An antibody Fv against an ArsR family regulator

The starting design was an antibody Fv with no reliably predicted position on its target, an ArsR family transcriptional regulator from Lactobacillaceae. All structures and binding effects were computed, not measured.

Target sequence: MNIKQSTDETAFKQRIFFALSEPGRYTIVRMLYHVGHEMGCNELNQHVEIDKSTMSYHLRTLREIGMITTRTQGRQKFVTLNTGKIESVFPGLLEKL

Starting design: VH: EVQLVESGGGLVQPGGSLRLSCAASGFTFSDFLTHWVRQAPGKGLEWVAYILESYKLTYYADSVKGRFTISADTSKNTAYLQMNSLRAEDTAVYYCARNDRINADDGQAYWGQGTLVTVSS VL: DIQMTQSPSSLSASVGDRVTITCRASQSISYRLAWYQQKPGKAPKLLIYSGSNLQSGVPSRFSGSRSGTDFTLTISSLQPEDFATYYCQQYLSSPETFGQGTKVEIK

Co-folded model of the target and the binder:
């Protein structure tokens, strides 16, 4: 195993733990996993009891960590969980949340 | 064994209401997406709505938004489609369907037999 | 909404023929495409998910492939039980949309 690849994988695992330690982000990740589809940010916010500024901060954190992908279409923003990437380093984690 | 059974279809006049049921067995549906898909006579499949009960998440096709309500009763392991303000174009066989996986990263592997809704004078 | 354009709308084929059906998404849907088979009076049956993954219990003569936003269902050697209507479905985002269907008829 390449030492740099092992270090990168370990860093990603540590960022996943950091992300999931916050209750709002934990809920966001669980919901996105069960939905399995991309969601509009407005729709996501309607189903998670978090104000819009806190939601934006959490989504930015998740995106920068690499746990979600976002896309913008006009004024709408959409969010997809990077399930395959997370499962590649943490098989079974998302199912157990 | 996973099974889905629809009921509640029938003949109804335009502007009327009807409630469809999707009884599930062999699994607890609250953590799975449960879908309604309809098919007008001689036509293709049209997705109608889904529910993810554990998060109270619902989504509707534009053609039914505001008229149809999807809901669930976890104690009965049953999903419902309340259809109000029915129109002739709502005439179809209504299927309930479920993904094979909890994370919904697949298509609908389980389908009921369908129940016919006819909206006519 | 994501539009799914399926072609052809119908085709005639003989037992043993290789059949291909295509579906084009109006925008990227990644790998999130399913193929279904439906016989008259019956519910749809899932054949392929994630563009190319064979559903359990589906014969290996069925296969799926992807090139960008173009998806193909292939039946390598058509059998009598394969005469049916086939639908593609995107499930990247709601509303989940189906192609209009392809009826495969006996020649």
């Amino acid at each position: 195993m390449n030492i740099k690849q092992s270090t990168d994988e370990t860093a990603f695992k540590q960022r996943i733990f950091f992300a999931l330690s916050e209750p709002g982000r934990y809920t966001i990740v669980r919901m996105l996993y069960h939905v399995g589809h991309e969601m509009g940010c407005n729709e996501l916010n309607q189903h998670v009891e978090i104000d819009k500024s806190t939601m934006s901060y959490h989504l930015r954190t998740l995106r920068e960590i690499g746990m979600i992908t976002t896309r913008t279409q006009g004024r709408q923003k959409f969010v997809t969980l990077n399930t395959g990437k997370i499962e590649s380093v943490f098989p079974g984690l998302l199912e157990k949340l | 064994e996973v099974q889905l059974v629809e009921s509640g279809g029938g003949l109804v006049q335009p502007g009327g209401s009807l409630r469809l049921s999707c009884a599930a067995s062999g699994f607890t549906f609250s953590d799975f997406l449960t879908h309604w898909v309809r098919q007008a006579p001689g036509k293709g499949l049209e997705w109608v709505a889904y529910i993810l009960e554990s998060y109270k998440l619902t989504y509707y096709a534009d053609s039914v938004k505001g008229r149809f309500t999807i809901s669930a009763d976890t104690s009965k392991n049953t999903a419902y489609l309340q259809m109000n303000s029915l129109r002739a174009e709502d005439t179809a066989v209504y299927y309930c369907a479920r993904n094979d996986r909890i994370n919904a990263d697949d298509g609908q592997a389980y389908w009921g037999q369908g129940t016919l809704v006819t909206v006519s004078s | 909404d994501i539009q799914m354009t399926q072609s052809p709308s119908s085709l005639s084929a003989s037992v043993g023929d290789r059949v291909t059906i295509t579906c084009r998404a109006s925008q990227s849907i990644s790998y999130r495409l399913a193929w279904y088979q439906q016989k008259p009076g019956k519910a749809p049956k899932l054949l392929i998910y994630s563009g190319s993954n064979l559903q359990s219990g589906v014969p290996s003569r069925f296969s799926g492939s992807r090139s960008g936003t173009d998806f193909t269902l292939t039946i390598s050697s058509l059998q009598p039980e394969d005469f049916a209507t086939y639908y593609c479905q995107q499930y990247l985002s709601s509303p989940e949309t189906f192609g209009q269907g392809t009826k495969v008829e006996i020649k």

Binder residues are marked HC (heavy chain) or LC (light chain) and numbered sequentially along each chain. Unmarked residues belong to the target. Each step began from the baseline, the best design so far.

The first step put asparagine in place of HC Asp31, in CDR-H1, and gave a better predicted binder. The Fv took a defined pose, with the neutral amide against the target's His34, suggesting that the acid's charge had been unwelcome. This became the baseline.

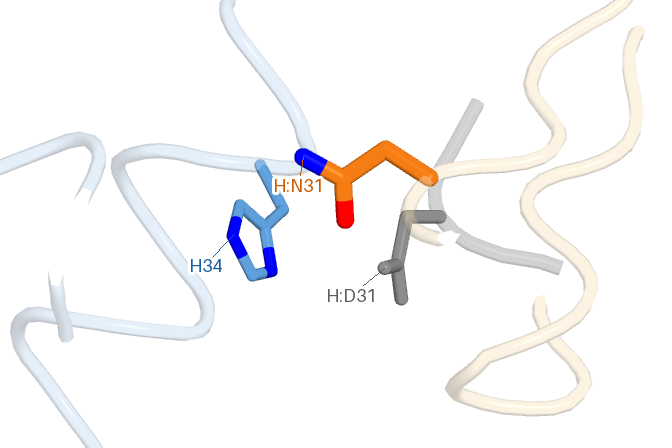
Asparagine (orange) in place of HC Asp31 (gray), with target His34 (blue). In every panel, a dashed line is a polar contact in that particular model; some don't hold up in repeat predictions, and the text doesn't count them.

With tryptophan in place of HC Ile102, in CDR-H3, the Fv was predicted to bind about as tightly. Isoleucine had grazed Tyr33 and Glu95, whereas the broad indole lay against Tyr33 and His34. HC Arg101 gained a salt bridge to Glu95 and LC Glu96 engaged His37, but these additions brought no clear benefit, and the baseline stood.

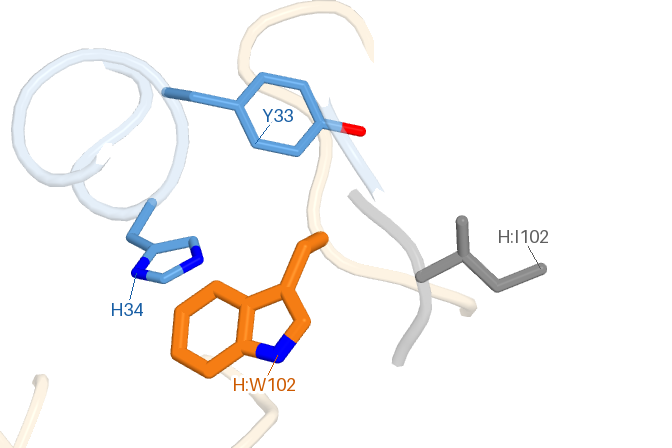
Tryptophan in place of HC Ile102, with target Tyr33 and His34, the old binder overlaid on the new pose.

Threonine in place of HC Tyr50 and glutamine in place of HC Leu52, both in CDR-H2, left the modelled interface about as strong. Threonine lost the tyrosine's hydrogen bond and packing with His37. Glutamine stayed against His34 and bonded to its backbone, but gave up the leucine's contact with Val35. Neither swap was kept.

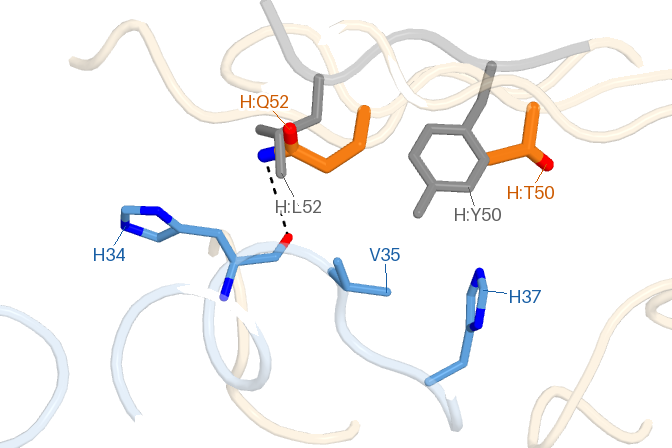
Threonine in place of HC Tyr50 and glutamine in place of HC Leu52, with target His34, Val35 and His37.

With isoleucine in place of HC Tyr50, predicted binding was preserved. Lacking both ring and hydroxyl, isoleucine only brushed His37, so the tyrosine's bond to that residue seemed dispensable. The baseline was unchanged.

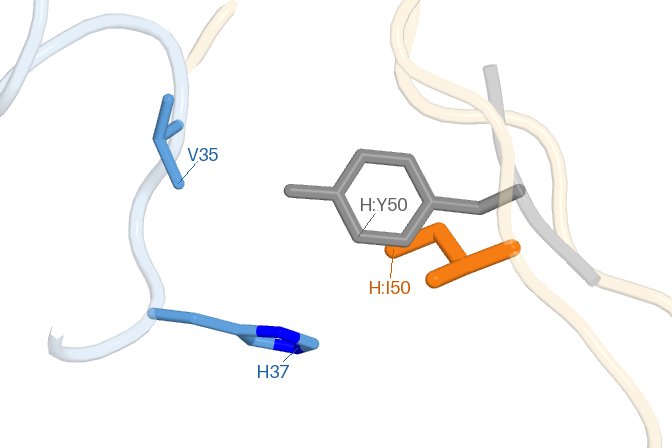
Isoleucine in place of HC Tyr50, with target Val35 and His37.

Leucine in place of HC Ile102 was computed to be inconsequential. It traded glancing contacts with Tyr33 and Glu95 for packing against His34, while HC Leu57 met Met39 and the HC Asn103 backbone bonded to Tyr33. Extra contacts again offered no advantage, and isoleucine stayed.

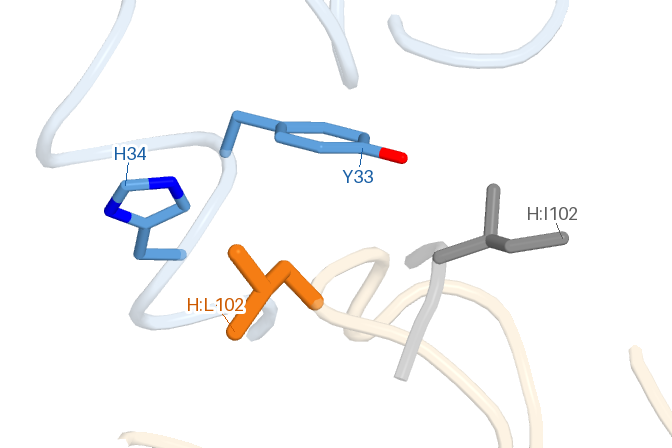
Leucine in place of HC Ile102, with target Tyr33 and His34, the old binder overlaid on the new pose.

For threonine alone in place of HC Tyr50, predicted binding held steady. The short side chain made no lasting target contact, further evidence that this baseline did not depend on the tyrosine's hold on His37. The swap was set aside.

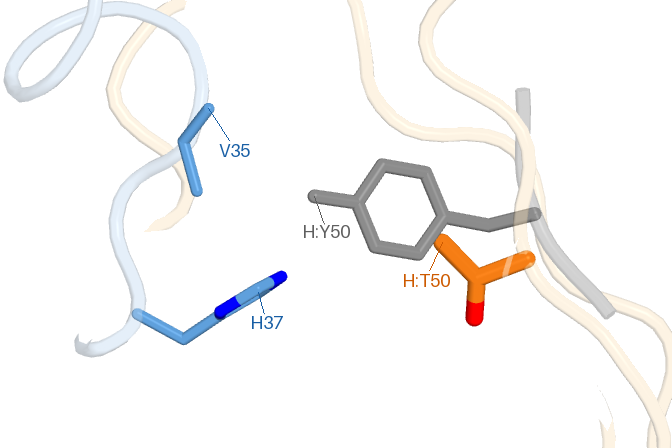
Threonine in place of HC Tyr50, with target Val35 and His37.

Lysine in place of HC Asn31 made a poorer predicted binder. Where asparagine had rested on His34, the Fv now had no dependable pose. Since aspartate had also left it unsettled, the position appeared to prefer a neutral group to either charge. Asparagine remained.

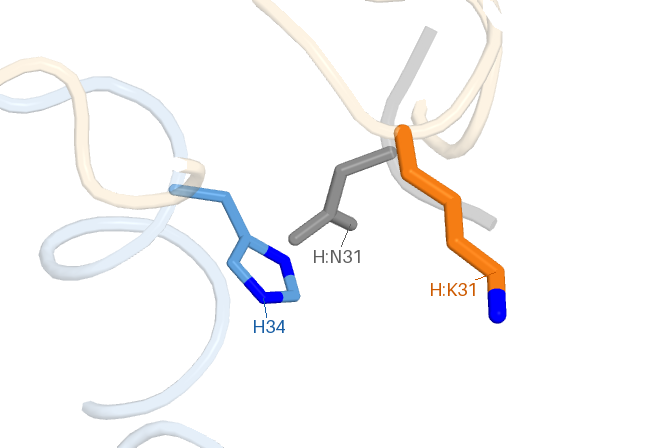
Lysine in place of HC Asn31, with target His34.

A variant with arginine in place of HC Leu33, in CDR-H1, and tryptophan in place of HC Ile102 was predicted to bind more tightly. Leucine had only skimmed His34 and Val35, but arginine, a long hydrogen-bond donor, reached the His34 backbone and lay along Val35 and Gly36. Tryptophan pressed against Glu95 and HC Ala104 met Tyr33, while HC Asn103 lost its packing on Tyr33 and HC Tyr50 its bond to His37. Tryptophan alone had changed little, which pointed to arginine or to the pairing. Both swaps entered the baseline.

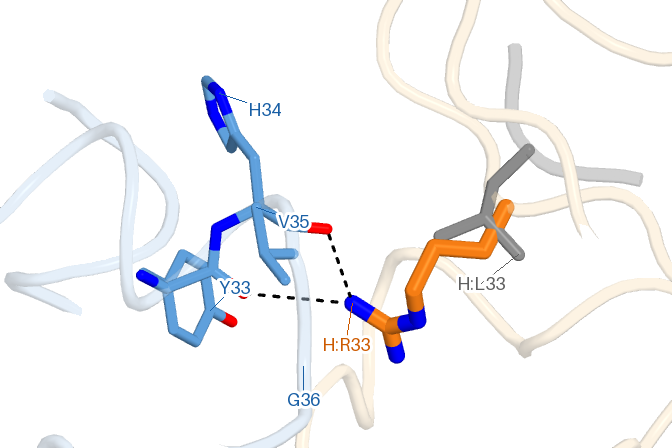
Arginine in place of HC Leu33, with target Tyr33, His34, Val35 and Gly36.

Lysine in place of HC Tyr59, in CDR-H2, and leucine in place of HC Ala104, in CDR-H3, weakened the modelled interface. Tyrosine had covered His37 and Glu43 and hydrogen-bonded to the latter, whereas lysine offered only a salt bridge to Glu43. Leucine added His34 to the alanine's contact with Tyr33. Meanwhile HC Arg33 left Gly36 and shifted its bond from the backbone of His34 to that of Val35, where HC Tyr50 lost its own. Either swap could have been responsible, and both were dropped.

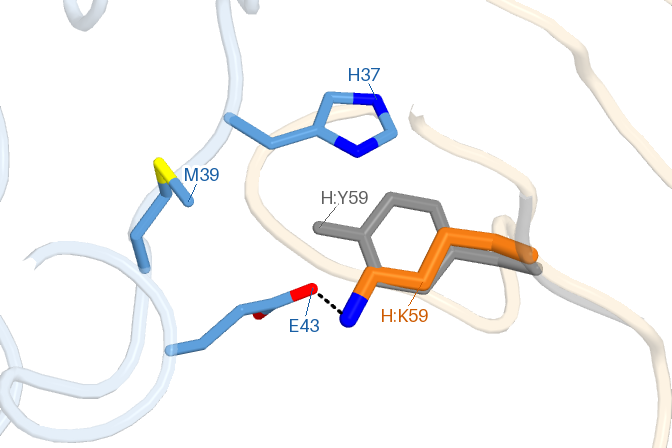
Lysine in place of HC Tyr59, with target His37, Met39 and Glu43.

With histidine in place of HC Tyr55, in CDR-H2, predicted binding was impaired. Both rings lay against Met31 and His34 and hydrogen-bonded to His34, so the contacts did not explain the loss. Tyrosine was retained.

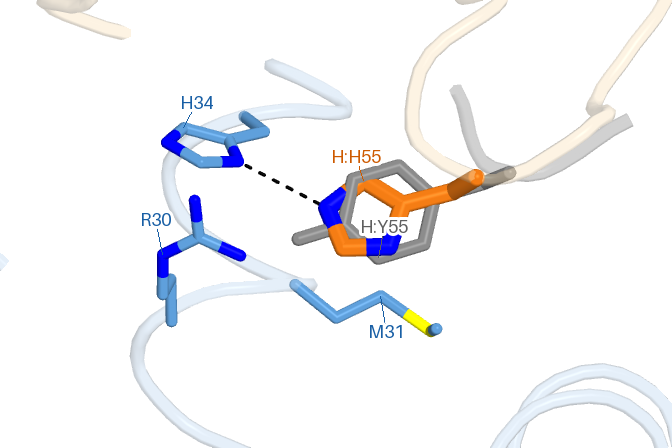
Histidine in place of HC Tyr55, with target Arg30, Met31 and His34.

Proline in place of LC Arg32, in CDR-L1, and arginine in place of LC Tyr91, in CDR-L3, were computed to be severely detrimental. The original arginine had bonded to the backbones of Gly36 and Leu81, and the tyrosine had grazed Gly36 and His37. Afterwards no reliable pose emerged. Proline could not donate those bonds and may have distorted its loop, though the swaps were not separated. Both were discarded.

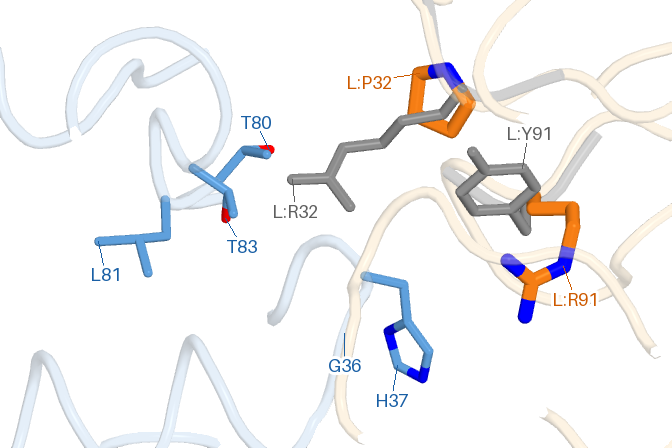
Proline in place of LC Arg32 and arginine in place of LC Tyr91, with target Gly36, His37, Thr80, Leu81 and Thr83.

For serine in place of LC Leu92, in CDR-L3, predicted binding was far lower. The backbone-to-backbone bond with Glu38 survived, but the packing against that residue vanished. HC Asn31 also parted from His34, and HC Arg33 from Val35 and Gly36. Leucine's nonpolar bulk may have braced the whole pose, and it stayed.

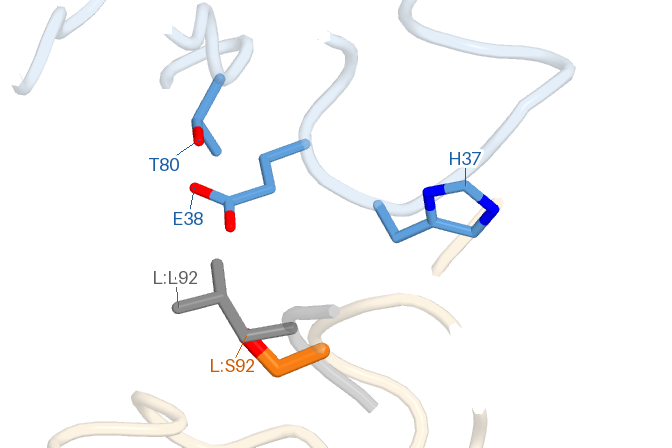
Serine in place of LC Leu92, with target His37, Glu38 and Thr80.

Asparagine in place of HC Asp105, in CDR-H3, and histidine in place of LC Tyr31, in CDR-L1, made an equivalent predicted binder. Asparagine, shaped much like aspartate, still rested on Thr83, while histidine lost the tyrosine's bond to the Gly84 backbone. HC Trp102 gained Tyr33, HC Ala104 moved from Tyr33 to Gly36, and HC Asn31 left His34. Gains and losses perhaps balanced, and the baseline stood.

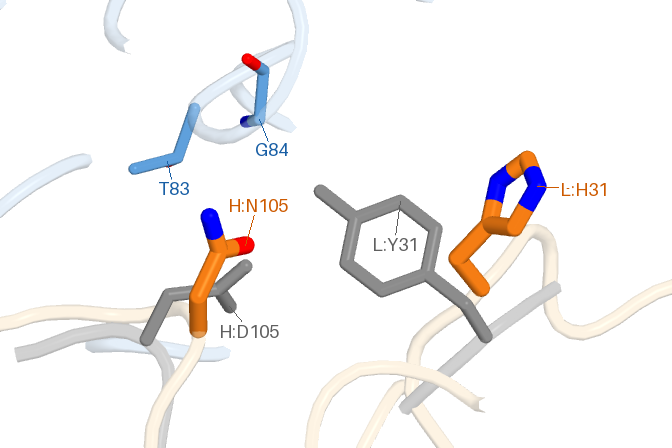
Asparagine in place of HC Asp105 and histidine in place of LC Tyr31, with target Thr83 and Gly84.

With phenylalanine in place of LC Tyr91, the Fv was expected to bind less tightly. Without its hydroxyl, the ring still brushed His37 but no longer Gly36. HC Arg33 lost its packing on Val35 and Gly36, and HC Ala104 left Tyr33. New hydrogen bonds (HC Arg33 to the Val35 backbone, HC Tyr50 to His37) and contact between HC Trp102 and His34 apparently did not compensate. The hydroxyl may have helped position nearby loops, and tyrosine was kept.

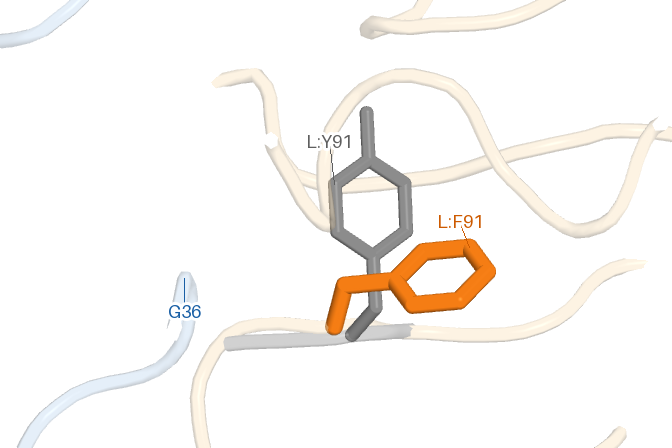
Phenylalanine in place of LC Tyr91, with target Gly36.

Proline in place of HC Ala109, in CDR-H3, greatly strengthened the modelled interface. Neither residue made lasting contact with the target, but HC Trp102 now lay against Tyr33 and His34 and bonded to Glu95 through its own backbone. HC Asn31 lost its packing on His34, as did HC Arg33 on Val35 and Gly36. Proline's restricted backbone plausibly held the loop in a more favorable shape. The swap was adopted.

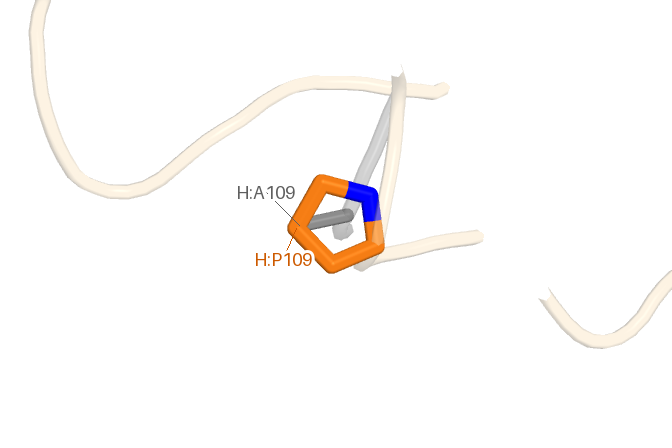
Proline in place of HC Ala109, with no target residue near enough to draw.

The best design carried HC Asn31, HC Arg33, HC Trp102 and HC Pro109. It had a confidently modelled interface and was predicted to bind far better than the starting Fv.

Final design: VH: EVQLVESGGGLVQPGGSLRLSCAASGFTFSNFRTHWVRQAPGKGLEWVAYILESYKLTYYADSVKGRFTISADTSKNTAYLQMNSLRAEDTAVYYCARNDRWNADDGQPYWGQGTLVTVSS VL: DIQMTQSPSSLSASVGDRVTITCRASQSISYRLAWYQQKPGKAPKLLIYSGSNLQSGVPSRFSGSRSGTDFTLTISSLQPEDFATYYCQQYLSSPETFGQGTKVEIK

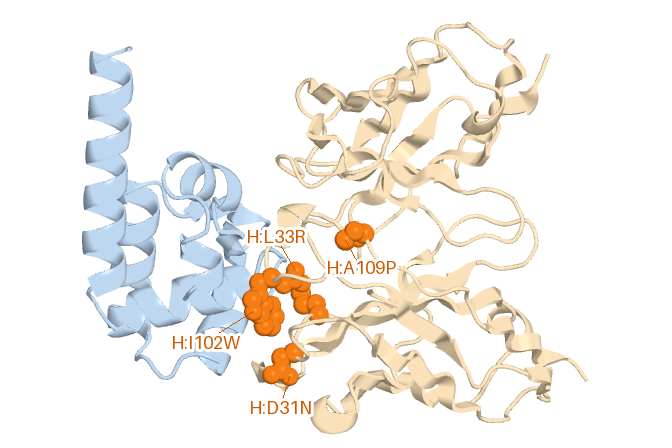
The final complex, with the target pale blue, the binder pale orange and the changed side chains as orange spheres.

The predictions favored a binder that enclosed the target from Tyr33 to Glu38, where a helix ran into a loop, packing against its side chains and bonding to its backbone. HC Arg33 and LC Arg32 supplied long donors for the backbone at His34 and Gly36. Bulky side chains supplied the packing: HC Tyr55 on Met31 and His34, HC Trp102 on Tyr33, His34 and Glu95, LC Leu92 on Glu38, and HC Tyr59 on Glu43. The predictions also preferred a neutral amide at HC 31, tyrosine at LC 91 and proline at HC 109, despite little or no final contact, while HC 50 accepted smaller residues when tested. They disfavored charge at HC 31, histidine at HC 55, phenylalanine at LC 91 and especially serine at LC 92, along with the paired swaps that removed HC Tyr59 or LC Arg32.